The site on this ASCH domain-containing protein from Alphaproteobacteria poses a problem of mixed chemistry. Much of it is loop, with exposed backbone groups that can take hydrogen bonds, and its small hydrophobic side chains lie among acidic and basic ones. A binder has to cover the nonpolar parts without stranding the charges beside them.

Target sequence: MLIFTTPEIDAFWREACKATGIDPTMTHHAGTFAEPRKDVHVAFIDELAGMARDGQKRGTAHMQLHFEHEGIRMREAGDCWIVTTVAGTPLCVVRITNVAITPFIEVGEAFAASEGEGDLSVAHWRGAHLGYFKEQCDLWGHEWCDDAPVVCESFELVYRP

Starting design, a helical minibinder of 93 residues: AEQQKKNARKLIRAFMQDEEADEDEPFDEMVKALVISALQLGMSEEEIKEMLEEAFEEAAEELEEEGELTEEGKKRGERLLKRLLKKLEELAQ

Predicted structure:
């Protein structure tokens, strides 16, 4: 993921909190659902952001190792996320409602559908995420295992301008 | 600044790895936005230039350690870095 800490982000957060009554001290970050990779295009990343703004995307998944390799805290229910484009343009605020660590092969149809991708099937979800996660494993020098822990985050749209 | 360098490194690395990443219009917008974001944080032109150069070096080192850095990929990354530095000069005036 790309993470942004700019004055534009700060202003967007303040306006979101004013509009919604969310406490401005609430734990939050601003960023994208994915990062550019050889098979992950910018237009797709920005499409995911737009899907969250439109209420179509209500979930996202990362390998548990992602948090270790990025040096970031695993998110918790209640945390806010300012969803951005790759350019760092804030589009909306979502709130994490649930975080579950699930073996990759056990990720179910309800969560796969919540990501809003393709035909919403778990088969499509697995195909897209297997490629992405295997490439991450290659970059980190980790062996891929089908039961690799996946952090499944569910969220709700709480603000858009 | 450290987060801006991480973002730049990831973009440069992606550009180095994928010939399709050189399909120009989306990357031109990202180049501009990355430079504008750094200026909005109050970074000086020299600070941004150093950050971008460090991000390039880090991206190249990562790919080299993985055995994934090709001559063509390195040239693509150098072209992206040149475009970033050129855009920085334009916006800093």
């Amino acid at each position: 993921m790309l993470i942004f800490t700019t004055p534009e982000i700060d202003a967007f957060w303040r306006e979101a909190c004013k509009a919604t009554g969310i406490d401005p001290t609430m734990t939050h970050h601003a960023g994208t659902f994915a990062e550019p990779r050889k098979d992950v295009h910018v237009a797709f990343i920005d499409e995911l952001a737009g899907m969250a703004r439109d209420g179509q995307k209500r979930g996202t998944a990362h390998m548990q190792l992602h948090f270790e390799h990025e040096g970031i805290r695993m998110r918790e229910a209640g945390d806010c996320w300012i969803v951005t484009t790759v350019a760092g343009t804030p589009l909306c605020v979502v709130r994490i409602t649930n975080v579950a660590i699930t073996p990759f092969i056990e990720v179910g149809e309800a969560f796969a559908a919540s990501e809003g991708e393709g035909d919403l099937s778990v088969a499509h979800w697995r195909g897209a995420h297997l490629g992405y996660f295997k490439e991450q494993c290659d970059l980190w020098g980790h062996e891929w295992c089908d039961d690799a822990p996946v952090v499944c985050e569910s969220f709700e749209l709480v603000y858009r301008p | 600044a450290e987060q801006q360098k991480k973002n730049a490194r990831k973009l440069i690395r992606a550009f180095m790895q994928d010939e399709e990443a050189d399909e120009d219009e989306p990357f031109d917008e990202m180049v501009k936005a990355l430079v504008i974001s750094a200026l909005q944080l109050g970074m000086s032109e020299e600070e941004i230039k150093e950050m971008l150069e460090e991000a390039f070096e880090e991206a190249a080192e990562e790919l080299e350690e993985e055995g994934e850095l090709t001559e063509e990929g390195k040239k693509r990354g150098e072209r992206l870095l040149k475009r970033l530095l050129k855009k920085l000069e334009e916006l800093a005036q």

All structures here are computed, and every change in binding is a model's rating of the predicted interface, not a measurement.

At the start, the binder's first helix lies against the target's N-terminus and the loop from Glu35 to Lys38. Its second helix meets target Pro7, Val42, Val86 and Ala87, and its third reaches target Leu139. Mutations are always in the binder. Each mutant is made from and compared with the reference, the best design up to that point.

Arginine in place of Glu66, in the third helix, gives a predicted gain. The glutamate packs against target Leu139, and the arginine keeps that contact while also reaching Asp138. A positive side chain probably suits this acidic target helix better than a negative one, although no salt bridge appears. This mutant becomes the reference.

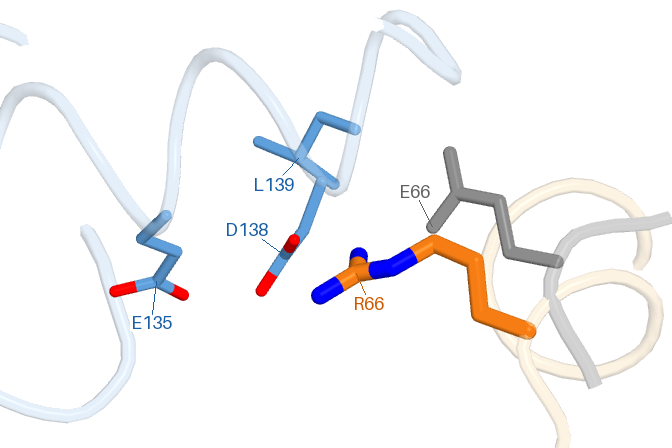
Arginine in place of Glu66 near target Glu135, Asp138 and Leu139, with the old side chain gray, the new one orange and target residues blue. These views use one predicted model apiece and draw its polar contacts as dashes; the text follows the consensus of the predictions, so the two can differ.

With tryptophan in place of Lys10 and serine in place of Arg13, both in the first helix, the modelled interface deteriorates sharply. Lys10 forms salt bridges with target Glu35 and Glu70 and a hydrogen bond to the backbone of Met1, whereas tryptophan only packs against Leu2, Glu35 and Arg37. Serine gives up Arg13's salt bridge to target Glu35 and its packing on Leu139. Removing two positive charges from an acidic patch is the likely cause, and a new bridge from binder Lys6 to target Glu70 does not compensate.

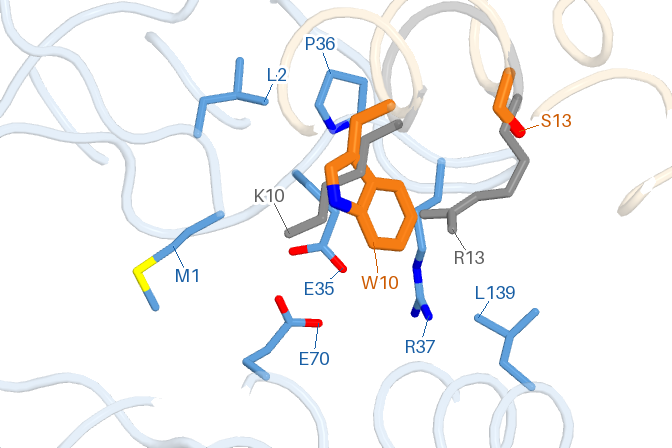
Tryptophan in place of Lys10 and serine in place of Arg13, with target Met1, Leu2, Glu35, Arg37, Glu70 and Leu139.

Leucine in place of Ala33, in the second helix, is predicted to be harmful. Alanine rests on target Ala87, and leucine extends to Phe4 as well. Binder Lys32 also gains a hydrogen bond to target Thr89, but binder Met30 comes away from target Val42 and Val86. The larger side chain may prop the helix off that hydrophobic patch.

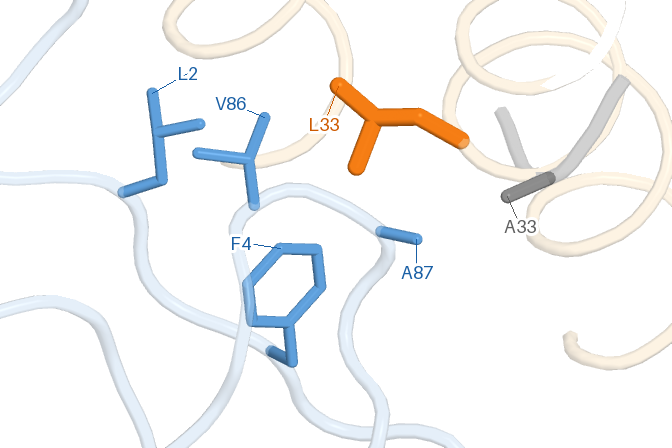
Leucine in place of Ala33, beside target Leu2, Phe4, Val86 and Ala87.

The mutant with phenylalanine in place of Arg13, aspartate in place of Ala14 and alanine in place of Pro26 is a far poorer predicted binder. No reliable pose emerges, so its contacts are unknown. In the reference, these positions supply a salt bridge to target Glu35, packing on Pro36 and Arg37, and packing on Val42, respectively. Exchanging a positive charge for a nearby negative one could be costly beside target Glu35, but the mutations cannot be judged separately.

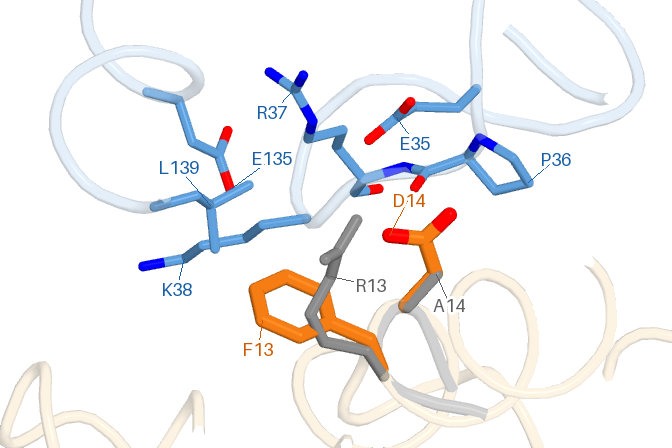
Phenylalanine in place of Arg13 and aspartate in place of Ala14, laid onto the reference pose near target Glu35, Pro36, Arg37 and Leu139.

Glutamine in place of Ala14 leaves predicted binding about the same. It keeps alanine's packing on target Pro36 and Arg37 and adds a hydrogen bond to the backbone of Val40, while binder Gln17 gains one to target Glu135. There seems to be room for a longer neutral side chain, but exposed hydrogen bonds may do little more than replace bonds to water. Ala14 stays.

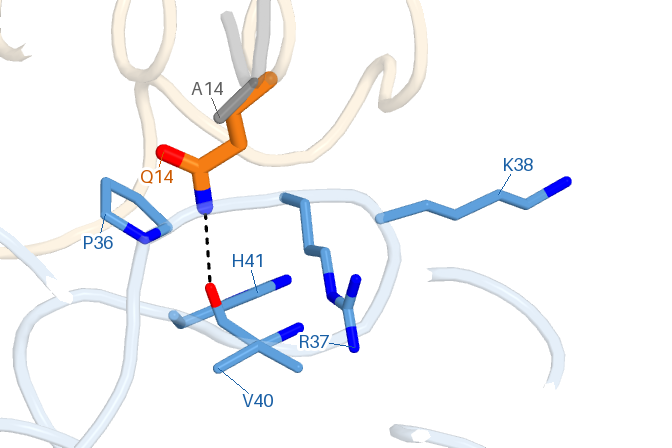
Glutamine in place of Ala14, with target Pro36, Arg37, Lys38 and Val40.

Asparagine in place of Gln40, in the second helix, is predicted to be harmless but no help. Glutamine packs only on target Pro7. The shorter amide lies against Thr5, Thr6 and Pro7 and hydrogen-bonds to the target's Asp10 and Thr5 backbone. Neighbouring binder residues gain contacts too, while binder Ala14 loses target Arg37. The richer set of contacts brings no clear advantage, and Gln40 is retained.

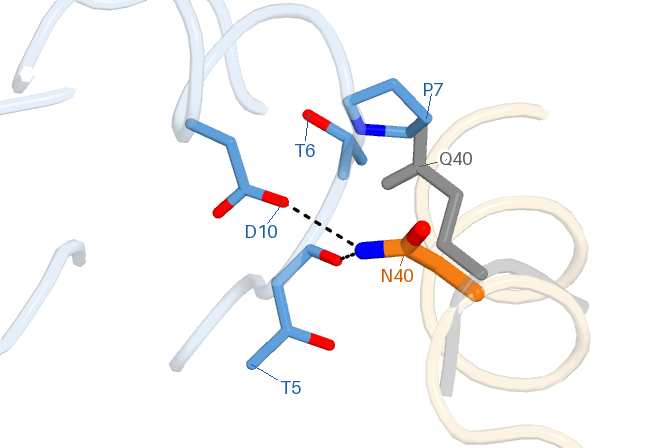
Asparagine in place of Gln40 near target Thr5, Thr6, Pro7 and Asp10, with the old binder laid onto the new pose.

Combining tyrosine in place of Lys6, glutamate in place of Asp18 and valine in place of Leu41 produces a predicted loss. Lys6 only grazes target Glu70, whereas tyrosine packs against it and hydrogen-bonds to both Glu70 and the Met1 backbone. Binder Lys10 loses its own bond to that backbone, which suggests that the two compete. Positions 18 and 41 remain marginal contacts, though a share of the loss could be theirs.

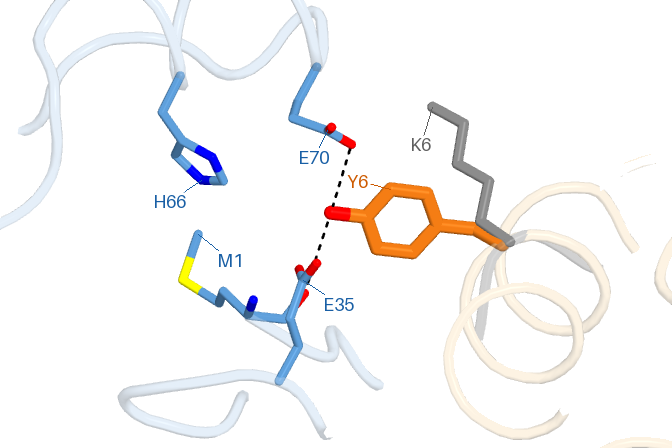
Tyrosine in place of Lys6, with target Met1, Glu35, His66 and Glu70.

Glutamine in place of Arg13, on its own, is inferior by the score. The salt bridge to target Glu35 and the packing on Leu139 disappear, and glutamine finds no lasting partner. Arginine's length and charge appear to be worth more than the cost of sitting near the target's similarly charged Arg37.

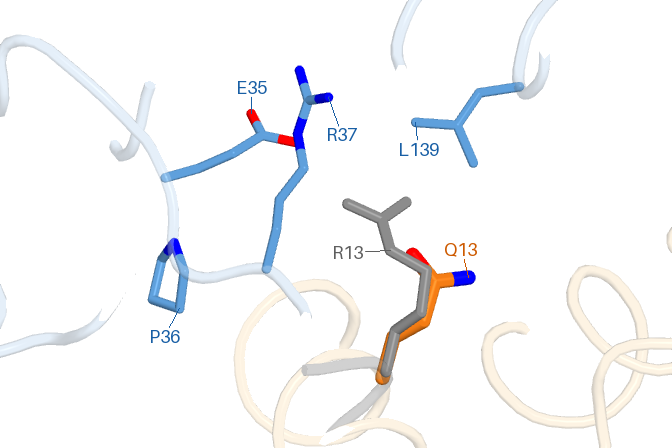
Glutamine in place of Arg13, near target Glu35, Pro36, Arg37 and Leu139.

Arginine in place of Gln3 makes no appreciable difference to predicted binding. Both residues pack on target Ile3, and arginine adds a salt bridge and a backbone hydrogen bond with Glu70. That carboxylate is already paired with binder Lys10, so a second partner from the exposed start of the helix may add little. The reference is unchanged.

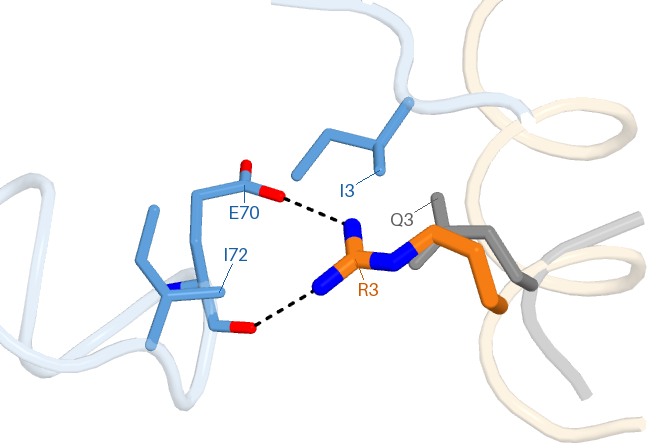
Arginine in place of Gln3, with target Ile3, Glu70 and Ile72.

Glutamate in place of Asn7, lysine in place of Ser37 and tyrosine in place of Arg66 together bring a large predicted loss. The model cannot place this mutant with confidence. In the reference, Asn7 packs on target Leu2 and hydrogen-bonds to the Ile3 backbone, Ser37 sits at the fringe of target Thr6 and Ala87, and Arg66 lies on target Asp138 and Leu139. Losing the amide, crowding the second helix or removing the arginine could each contribute.

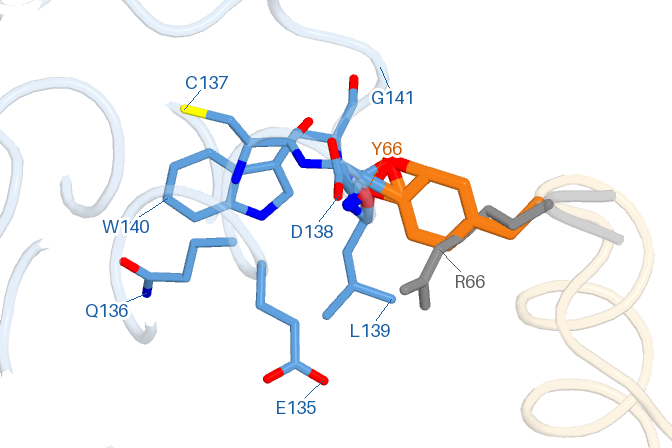
Tyrosine in place of Arg66, beside the target stretch from Glu135 to Gly141.

Tryptophan in place of Asn7 with histidine in place of Lys10 is far inferior by the score. The binder adopts a different pose. Tryptophan packs on target Leu2, Pro36 and Val86 and bonds to the Pro36 backbone, but asparagine's bond to Ile3 is gone. Histidine hydrogen-bonds to target Glu35 and touches Leu139, without lysine's salt bridges or its bond to Met1. The original pair probably helps to position the first helix, a job that extra aromatic surface does not take over.

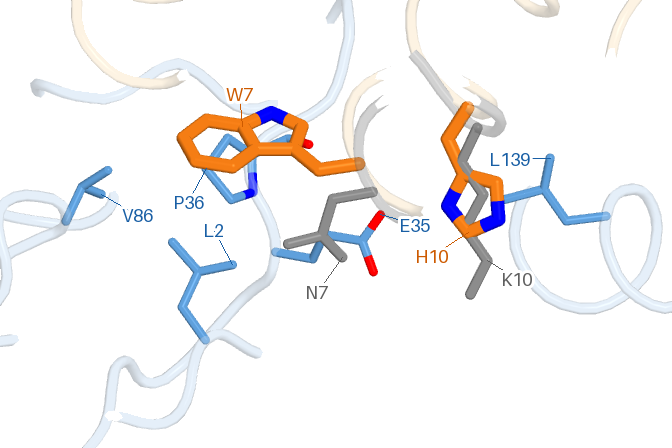
Tryptophan in place of Asn7 and histidine in place of Lys10 near target Leu2, Glu35, Pro36, Val86 and Leu139, with the old binder laid onto the new pose.

The modelled interface deteriorates with arginine in place of Gln3, arginine in place of Leu11 and isoleucine in place of Arg13. Arg3 again pairs with target Glu70. Where Leu11 just brushes target Pro36, arginine lies against Leu2, Pro36 and Val86, a nonpolar setting for a charge. Isoleucine loses Arg13's contacts. The pose shifts, bringing binder Lys32 to target Glu8, Ala87 and Thr89 and taking binder Met30 off target Val42 and Val86. Since Arg3 alone is neutral, suspicion falls on the other two mutations.

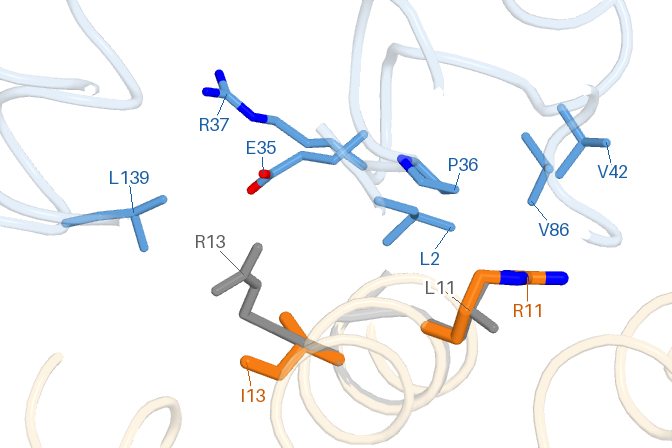
Arginine in place of Leu11 and isoleucine in place of Arg13, with target Leu2, Glu35, Pro36, Val86 and Leu139.

Alanine in place of Lys6, lysine in place of Leu11 and lysine in place of Asp18 are predicted to be very harmful in combination. No dependable pose is found. The original residues only skim target Glu70, Pro36 and His41, respectively, so lost contacts hardly explain the result. Lys11 may again put a charge against a hydrophobic patch, and Lys18 may be repelled by target Lys38.

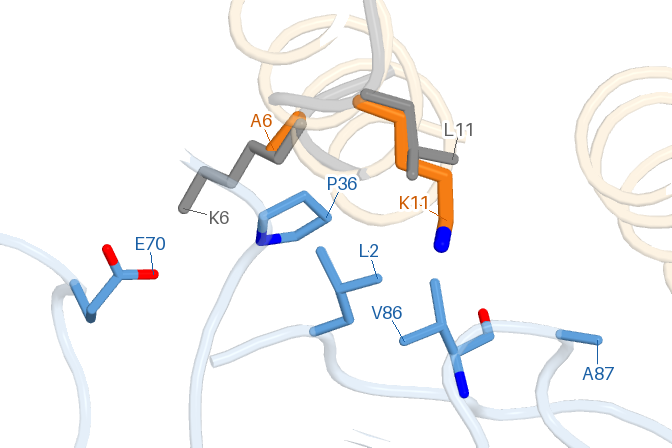
Alanine in place of Lys6 and lysine in place of Leu11, laid onto the reference pose near target Leu2, Pro36, Glu70 and Val86.

Glutamine in place of Lys10 causes a large predicted loss by itself. It still packs on target Leu2 and Glu35 and hydrogen-bonds to Glu35, but both salt bridges and the bond to the Met1 backbone are lost. Binder Lys6 again pairs with target Glu70 without rescuing the design. Together with the tryptophan and histidine mutants, this points to a need for a full positive charge between the two glutamates.

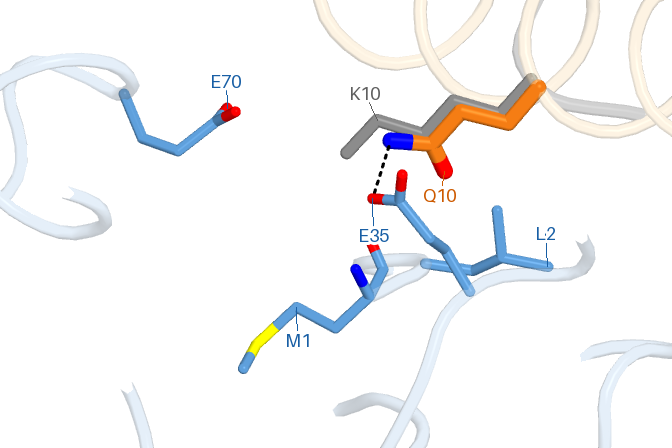
Glutamine in place of Lys10, with target Met1, Leu2, Glu35 and Glu70.

With arginine in place of Glu29, glutamate in place of Leu41 and glutamine in place of Glu62, the modelled interface improves. Leu41 makes only glancing contact with target Thr5 and Thr6, while glutamate accepts a hydrogen bond from Thr5. Arg29 and Gln62 come just within reach of target Ala87 and Leu139, respectively, where the old glutamates have no steady partner. The new bond may help, as may removing two negative charges near acidic surface, but their shares are unknown. All three are carried into the new reference.

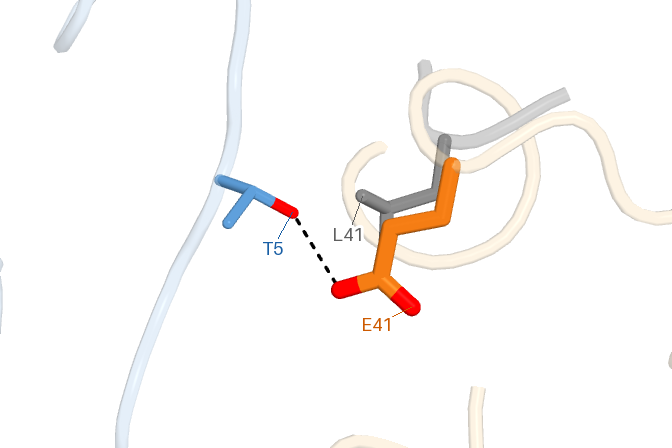
Glutamate in place of Leu41 beside target Thr5, with the old binder laid onto the new pose.

Arginine in place of Lys6 with leucine in place of Pro26 yields a better predicted binder. In the current reference, Lys6 packs on target Glu70 and bonds to its backbone, contacts that arginine gives up. Pro26 now only grazes target Ala87, whereas leucine packs on Val42. Binder Arg29 also settles on target Val42, and binder Leu11 and Ala14 on target Pro36 and Arg37, although binder Met30 leaves target Val86 and Ala87. Better hydrophobic cover of the valine is a plausible reason, but neither mutation is tested alone. The pair joins the reference.

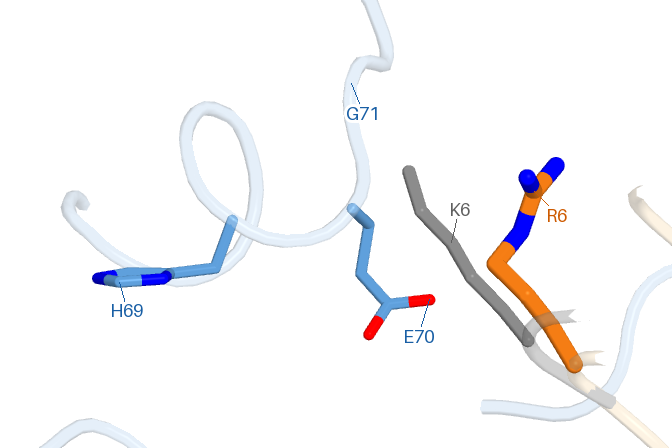
Arginine in place of Lys6, near target His69, Glu70 and Gly71.

Glutamate in place of Gln4 and lysine in place of Glu65 leave the modelled interface about as good as before. Neither original residue has a lasting target contact. Glu4 just reaches target Thr5, Lys65 has no steady partner, and binder Glu41 trades packing on target Thr6 for a bond to its backbone. These positions seem too peripheral to matter much, and neither mutation is kept.

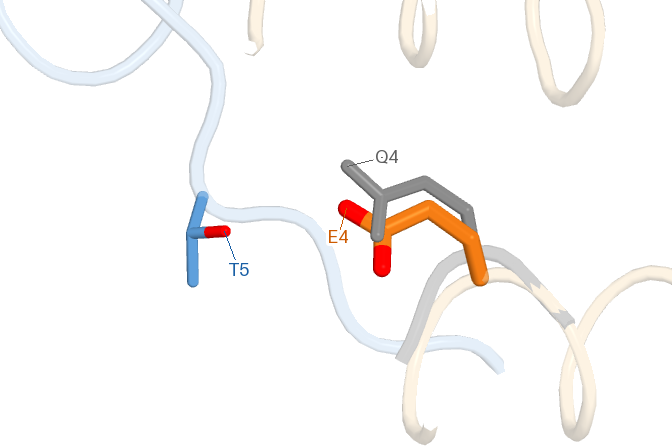
Glutamate in place of Gln4, beside target Thr5.

The best design overall therefore carries Arg6, Leu26, Arg29, Glu41, Gln62 and Arg66. It is a far better predicted binder than the starting design, and its interface is modelled with confidence.

Final sequence: AEQQKRNARKLIRAFMQDEEADEDELFDRMVKALVISALQEGMSEEEIKEMLEEAFEEAAEQLEERGELTEEGKKRGERLLKRLLKKLEELAQ

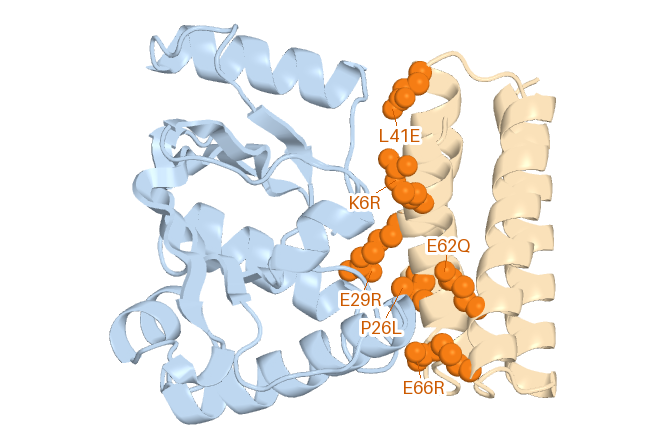
The final complex, with the target pale blue, the binder pale orange and the side chains that differ from the start as orange spheres.

The predictions favor a first helix anchored by positive charge. Binder Lys10, which bridges target Glu35 and Glu70 and bonds to the Met1 backbone, has the strongest support, followed by Arg13 on target Glu35 and Leu139. Around them, an amide at position 7 bonds to the target's Ile3 backbone and leucine at 11 covers Leu2 and Pro36, though both are replaced only in combinations. Alanine or glutamine suits position 14.

On the second helix, the predictions favor a small side chain at 33, against target Phe4 and Ala87, and accept either amide at 40. Supported only as parts of combinations are hydrophobic Leu26 on target Val42, Glu41 bonded to target Thr5, and Arg29, which in the final model lies across target Val42, Val86 and Ala87 and pairs with Asp46. Binder Lys32 adds a salt bridge to target Glu8. On the third helix, arginine at 66 is preferred to glutamate beside target Asp138 and Leu139.

The changes to avoid, by these predictions, are neutral residues at 10 or 13, bulk at 33 and probably a positive charge at 11. Extra polar contacts at the rim bring little predicted benefit by themselves, and they do not make up for disturbing the salt bridges at target Glu35 and Glu70.